A nanobody against a gliding motility-associated protein from Sphingobacteriales

An arginine projects from a loop of the target, a gliding motility-associated C-terminal domain-containing protein from Sphingobacteriales. Beside it, strands present a mixture of aromatic, aliphatic and small polar side chains to a nanobody binder. All structures and binding effects here are computed from modelled interfaces, not measured.

The target sequence, possibly a single domain of the protein: MTGGIANAFTPNGDGINDYWKIKGIENYTNGTVSVFTRDGRQVYQSKGYAVPFDGTFNGKQLPAGVYYYVIDLKSCNLISGNVTILR

The starting nanobody: QVQLQESGGGLVQPGGSLRLSCAASGSSFHIVEMGWYRQAPGKQREQVATIDSNGRTDYADSVKGRFTISRDNAKNTVYLQMNSLKPEDTAVYYCNALFIDRGLRLGESWGQGTQVTVSS

Structure prediction before any mutation:
Amino acid sequence: MTGGIANAFTPNGDGINDYWKIKGIENYTNGTVSVFTRDGRQVYQSKGYAVPFDGTFNGKQLPAGVYYYVIDLKSCNLISGNVTILR
Amino acid sequence: QVQLQESGGGLVQPGGSLRLSCAASGSSFHIVEMGWYRQAPGKQREQVATIDSNGRTDYADSVKGRFTISRDNAKNTVYLQMNSLKPEDTAVYYCNALFIDRGLRLGESWGQGTQVTVSS
Repeated sequence: MTGGIANAFTPNGDGINDYWKIKGIENYTNGTVSVFTRDGRQVYQSKGYAVPFDGTFNGKQLPAGVYYYVIDLKSCNLISGNVTILR
Repeated sequence: QVQLQESGGGLVQPGGSLRLSCAASGSSFHIVEMGWYRQAPGKQREQVATIDSNGRTDYADSVKGRFTISRDNAKNTVYLQMNSLKPEDTAVYYCNALFIDRGLRLGESWGQGTQVTVSS
């Protein structure tokens, strides 16, 4: 699962890499995905990754830069890392 | 809450070496990233080196090839091996950690800082 977590995406509306890709997450419907700014502000959360992270928060585009994620598959294995929004 | 304990600073001659250590402790946390930042008098604090939970590292251009960051995941401890030290490396070095708390929120902690002085 960790090998299928993209480290960057380009949410610019061109149909290419417009959302953050997490391969295999669809097999973990009770899992959660959260994304934060470095200062701890949550900018995304979902169960099952049903609506993929597209680099927006409250209807506005997030600034380009590095964001921090936590994936809780509910198997006691937290997966964390960072993802870069490129614009 | 995560507490950081730094050690290893000191006075060294140009060309010398030092190894900094920083251990993270506390209850119910998961480390996302640890690293070292430094601040010289009259300057802004700057990133020196970071290492994430996957072992991915990032270095300031000014220290590449001279400094090496490493992590002991079992001890939640990060090390900075500083070789070929120069007077411009003189600064207070701060340990930094990003962590996930029990509530699955991202938090940040800083150490108290350790002085590194490189002088002839």

Numbering is sequential along each chain and follows no antibody scheme. The target's arginine, Arg38, forms salt bridges with binder Glu33 and Glu108 and hydrogen bonds with binder Tyr37 and Asn96. CDR3 lays hydrophobic side chains nearby, while CDR1 and CDR2 meet the target strand carrying Ser80. Every change is made in the binder, and each mutant is compared with its parent, the best design so far.

The first mutant changes Asp52 to Leu and Leu106 to Asp. Asp52 in CDR2 grazes target Asn82, while Leu106 in CDR3 rests against target Phe36, Arg38, Gly40 and Tyr68. The pair is predicted to diminish binding greatly, and no reliable pose emerges. Burying a carboxylate against aromatic rings is a likely cost, though either change could contribute.

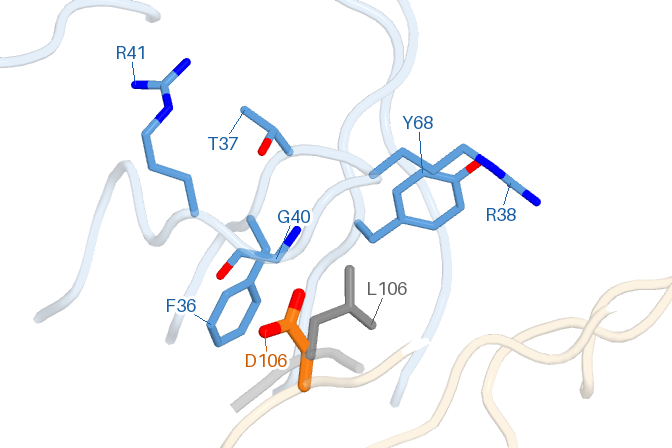
Leu106 to Asp is laid onto the parent's pose near target Phe36, Arg38 and Tyr68, with the old side chain gray, the new one orange and the target blue. Each close-up shows one of several predicted models, with close polar atoms joined by dashes; a bond that most other predictions lack is treated as absent in the text.

His30 to Ser is next combined with Arg56 to Asn. His30 in CDR1 lies against target Leu78 and hydrogen bonds to Ser80, and Arg56 in CDR2 brushes target Asn7 and Asn82. The modelled interaction gets much weaker, leaving the binder's placement uncertain. Serine may be too short to supply both the ring's packing and its hydrogen bond.

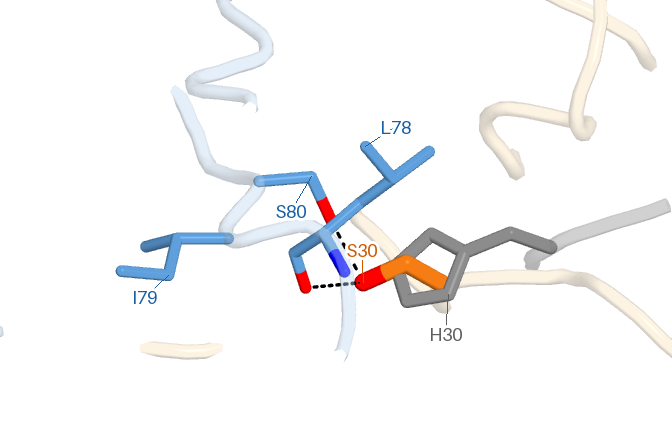
His30 to Ser is shown beside target Leu78, Ile79 and Ser80.

Within CDR2, Asp52 to Ser accompanies Asn54 to Gln. The old side chains make only glancing contact, Asp52 with target Asn82 and Asn54 with target Tyr69 and Ser80. This mutant is predicted to boost binding and becomes the parent. Ser52 still only grazes Asn82, but Gln54 meets target Thr2 and hydrogen bonds to the Ser80 backbone. Its extra methylene plausibly brings the amide within reach of the strand, although removing the charge at 52 may also help.

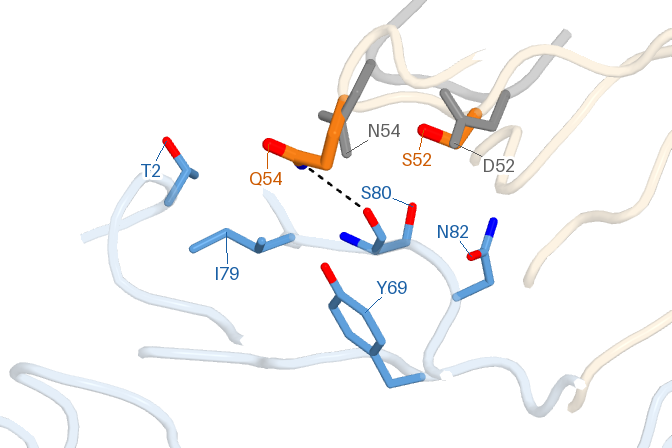
Asn54 to Gln and Asp52 to Ser appear with target Thr2, Tyr69, Ser80 and Asn82.

Another mutant joins Ile31 to Val, in CDR1, with Ser52 to Arg. The parent residues lightly touch target Ser80 and Asn82, respectively. Predicted binding falls sharply, and the complex cannot be modelled with confidence. Arginine may crowd a space that suits serine, but its effect is not separated from that of the valine.

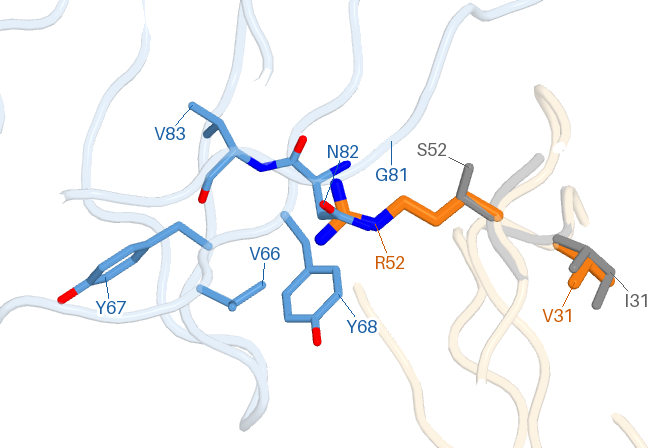
Ser52 to Arg and Ile31 to Val are laid onto the parent's pose near target Tyr68, Gly81 and Asn82.

Val32 to Tyr comes with Glu108 to Asp. Val32 in CDR1 sits against target Ser80, and Glu108 in CDR3 pairs with target Arg38. The result is a far weaker modelled interaction with no dependable pose. Tyrosine may be too large to lie against the strand, while aspartate keeps the charge but may hold it too far from the arginine.

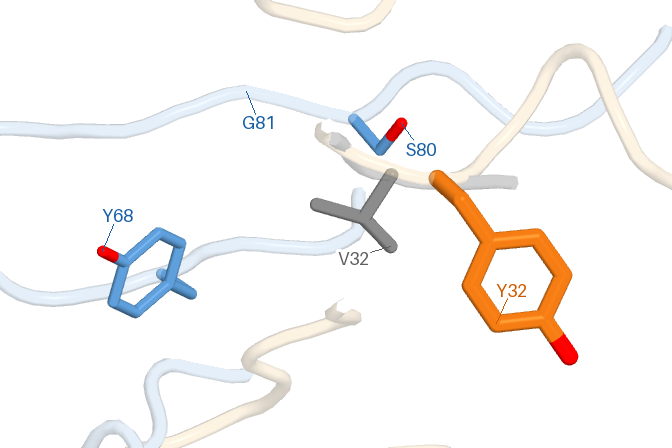
Val32 to Tyr is placed on the parent's pose beside target Tyr68, Ser80 and Gly81.

The next changes are Gln54 to Thr and Leu106 to Phe. In this parent, Gln54 reaches target Thr2 and the Ser80 backbone, and Leu106 covers target Phe36, Arg38 and Gly40. Together the changes are predicted to diminish binding. Thr54 merely skims target Tyr69 and Ser80, whereas Phe106 keeps the leucine's contacts and adds target Tyr68. The lost backbone hydrogen bond is a plausible cause, though the larger ring may carry its own cost.

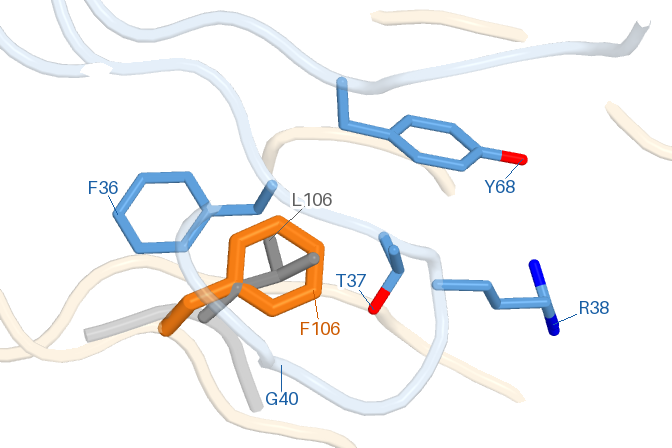
Leu106 to Phe is shown among target Phe36, Arg38, Gly40 and Tyr68.

In CDR3, Asn96 to Gly is paired with Ile100 to Leu. Asn96 hydrogen bonds to target Arg38, and Ile100 leans on target Val70. The modelled interaction gets weaker. Leu100 still meets Val70, but Gly96 has no lasting contact, and binder Leu106 slips off Arg38. Binder Glu33 gains packing and a hydrogen bond with target Tyr68, and binder Arg56 bonds to target Thr84. These gains apparently fail to repay a looser hold on the arginine.

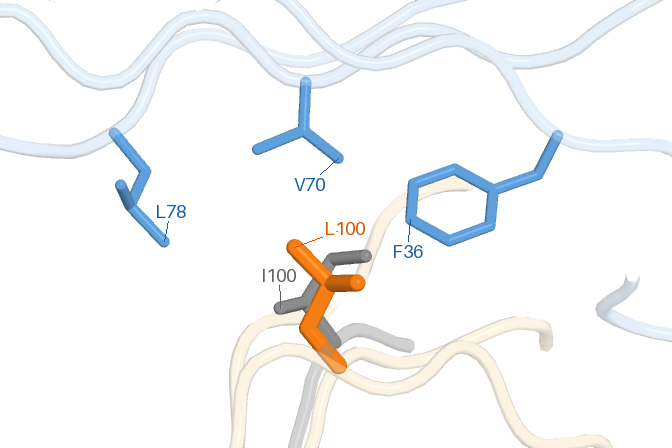
Ile100 to Leu is drawn with target Phe36, Val70 and Leu78.

Glu33 to Gln and Arg56 to Ser each replace a charged residue. Glu33 in CDR1 forms a salt bridge with target Arg38, while Arg56 now lies along target Asn7 and hydrogen bonds to the side chain and backbone of Asn82. Binding is predicted to diminish steeply, and no trustworthy pose is found. A neutral amide cannot preserve the ion pair, and serine probably lacks arginine's reach, so either loss could be responsible.

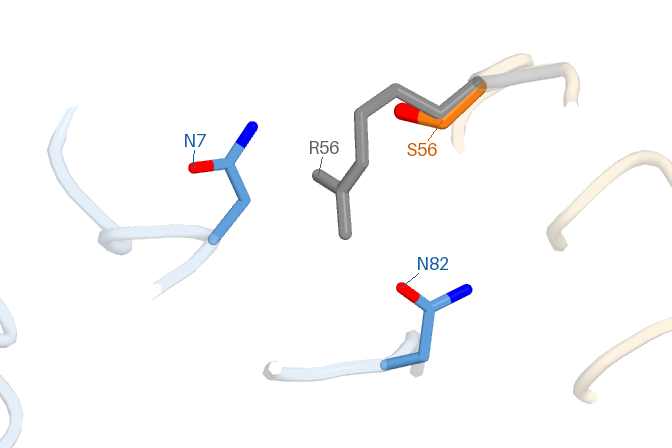
Arg56 to Ser is overlaid on the parent's pose next to target Asn7 and Asn82.

A further mutant carries Glu33 to Asp and Ser53 to Lys. Glu33 pairs with target Arg38, and Ser53 in CDR2 hydrogen bonds to both the backbone and side chain of target Ser80. Here the modelled interaction becomes much weaker, with no settled arrangement. The shorter acid may fall short of its partner, and lysine is unlikely to fit where a small hydroxyl meets the strand.

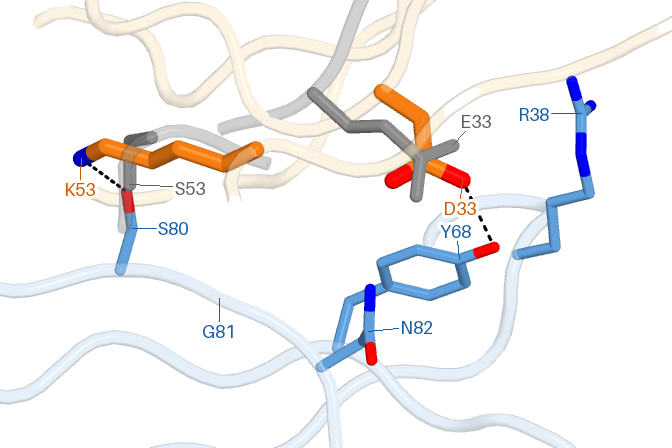
Glu33 to Asp and Ser53 to Lys appear with target Arg38, Tyr68 and Ser80.

Ile31 to Leu is tried alongside Asn96 to Tyr. Ile31 has only marginal contact with target Ser80, whereas Asn96 bonds to target Arg38. A large drop in predicted binding follows, and the pose is unresolved. One reasonable inference is that the bulky phenol disrupts the polar cluster around the arginine.

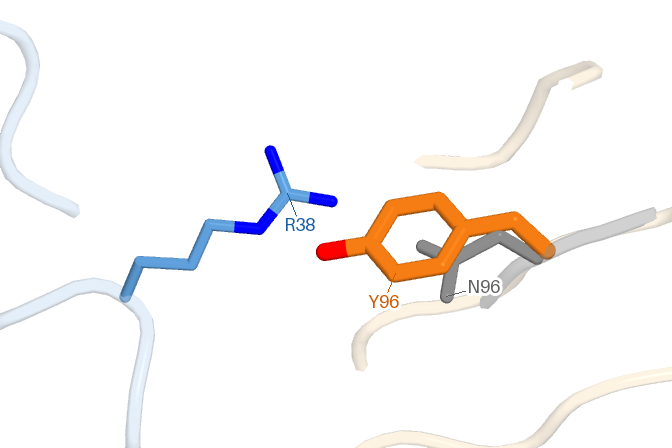
Asn96 to Tyr is shown with target Arg38.

Glu33 to Leu and Ser52 to Gln alter a salt bridge partner of target Arg38 and a light contact with target Asn82. They are predicted to diminish binding severely, and the model offers no reliable complex. Leucine cannot answer the arginine's charge, and glutamine may be too long for position 52.

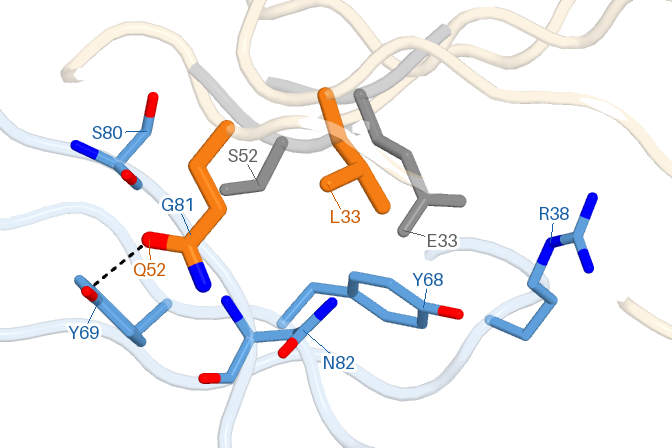
Glu33 to Leu and Ser52 to Gln are drawn near target Arg38, Tyr68 and Asn82.

Ser53 to Leu is then combined with Leu104 to Phe. Ser53 hydrogen bonds to target Ser80, while Leu104 in CDR3 only skirts target Phe36, Asp72 and Leu78 in this parent. The modelled interaction weakens greatly, and its geometry is uncertain. Losing the hydroxyl could leave polar groups on the strand unpartnered, although the phenylalanine may share the blame.

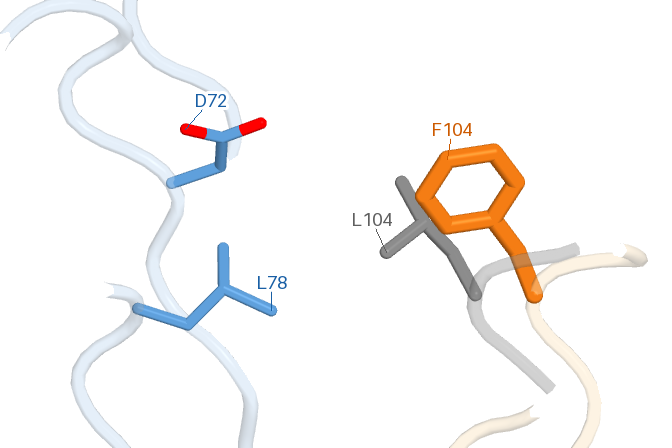
Leu104 to Phe is shown beside target Asp72 and Leu78.

His30 to Ser returns, this time with Leu106 to Val. His30 engages target Leu78 and Ser80, and Leu106 lies over target Phe36, Arg38 and Gly40. Predicted binding is far lower, with no convincing pose. Both replacements are shorter, so they probably withdraw packing from separate parts of the site at once.

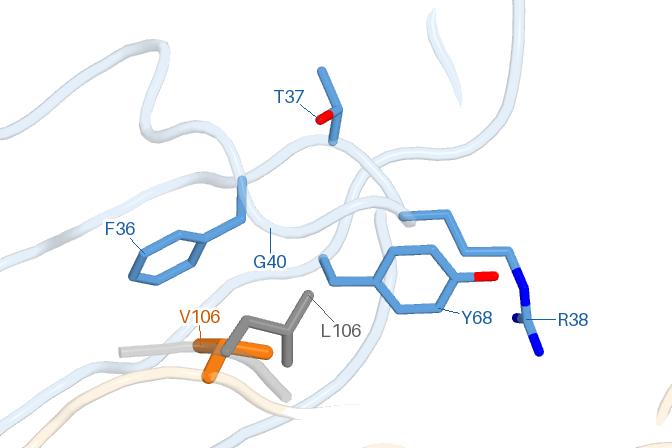
Leu106 to Val is set on the parent's pose among target Phe36, Arg38, Gly40 and Tyr68.

Arg102 to Ser and Gly103 to Arg move a positive charge one step along CDR3. Neither old residue keeps up any contact with the target. The modelled interaction gets stronger, and this mutant becomes the parent. The new residues also stay clear of the target, though binder Val32 now meets target Gly81. An effect on loop shape is possible, but the contacts do not explain the gain.

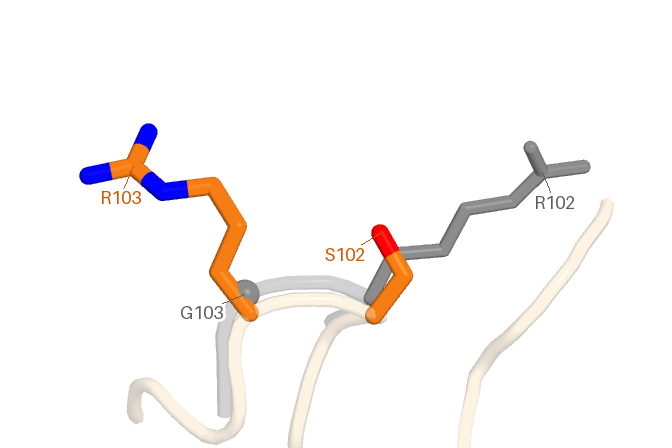
Arg102 to Ser and Gly103 to Arg are shown with no target residue near enough to draw.

Ser52 to Asn is coupled with Gly107 to His. Ser52 grazes target Asn82, and Gly107 in CDR3 has no persistent target contact. The pair is predicted to boost binding and is carried forward. Asn52 hydrogen bonds to Asn82, while His107 stays out of steady contact. Binder Gln54 and Arg56 gain hydrogen bonds to target Tyr69 and Asn7, respectively, and binder Val32 leaves target Gly81. A better connected polar network in CDR2 is the likely reason, though an indirect role for the histidine remains possible.

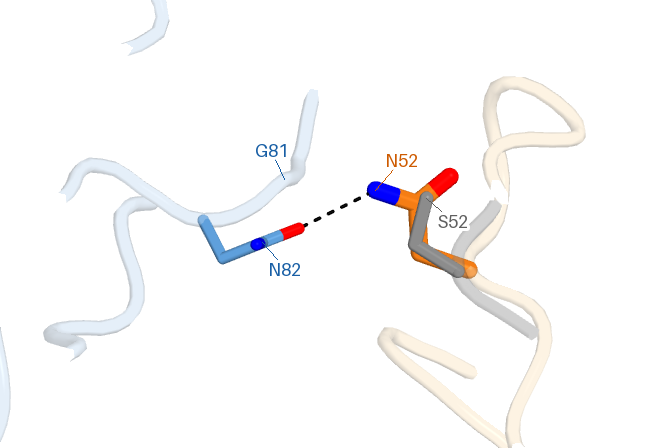
Ser52 to Asn appears beside target Gly81 and Asn82.

Ile100 to Phe and Leu106 to Phe put aromatic rings in CDR3. Ile100 rests on target Val70, and Leu106 on target Phe36, Arg38 and Gly40. The modelled interaction gets far weaker. Phe100 adds target Phe36 and Tyr69, Phe106 adds target Tyr68, and binder Val32 regains target Gly81, but the salt bridge from binder Glu33 to Arg38 is lost. The rings seem to extend the packing at the expense of that ion pair.

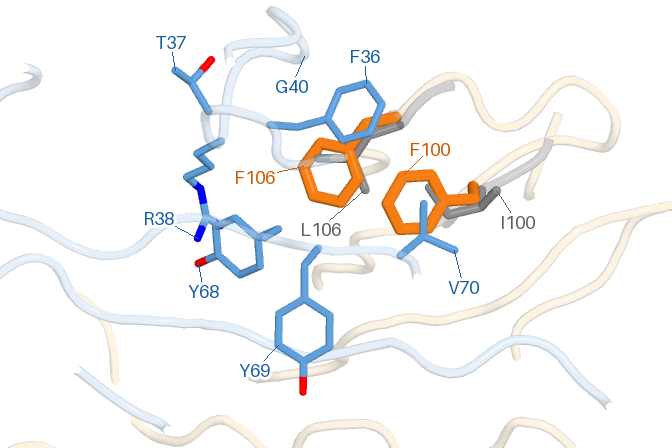
Leu106 to Phe and Ile100 to Phe are drawn with target Phe36, Arg38, Tyr68, Tyr69 and Val70.

The best design therefore carries Asp52 to Asn (by way of Ser), Asn54 to Gln, Arg102 to Ser, Gly103 to Arg and Gly107 to His. Its interface is modelled with confidence, and its predicted binding is far stronger than that of the starting nanobody.

Its sequence: QVQLQESGGGLVQPGGSLRLSCAASGSSFHIVEMGWYRQAPGKQREQVATINSQGRTDYADSVKGRFTISRDNAKNTVYLQMNSLKPEDTAVYYCNALFIDSRLRLHESWGQGTQVTVSS

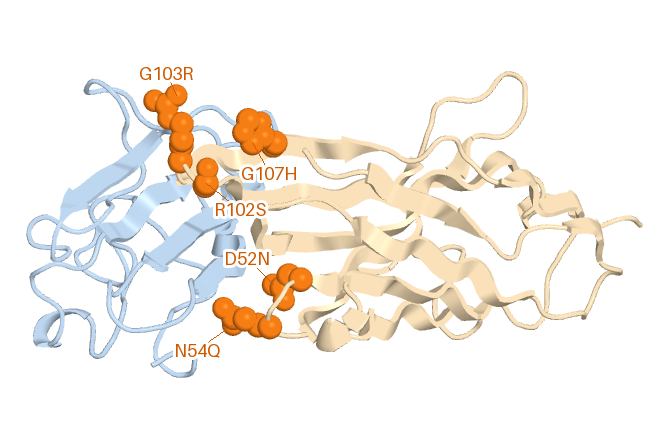
The whole final complex shows the target in pale blue and the binder in pale orange, with side chains that differ from the start as orange spheres.

The predictions favor a binder that surrounds target Arg38 with glutamates at 33 and 108 and hydrogen bonding partners at Tyr37 and Asn96. Beside this cluster they favor aliphatic side chains at binder positions 98, 100, 104 and 106, covering target Tyr68, Val70, Leu78 and Phe36. Along the target strand bearing Ser80 and Asn82, the preferred binder has His30, a compact Val32, a small hydroxyl at 53, a short neutral amide at 52 and a longer one at 54. Binder Arg56 and Arg105 add hydrogen bonds to target Asn7 and Gln42.

Because the changes come in pairs, each preference for a single position is an inference. Taken together, the predictions argue against shortening or neutralizing the binder's glutamates, placing long or bulky side chains at 32, 52, 53 or 96, trimming His30 or Asn96, and making 106 charged, smaller or aromatic. They favor added polar contacts from CDR2 that leave the hold on the target's arginine intact.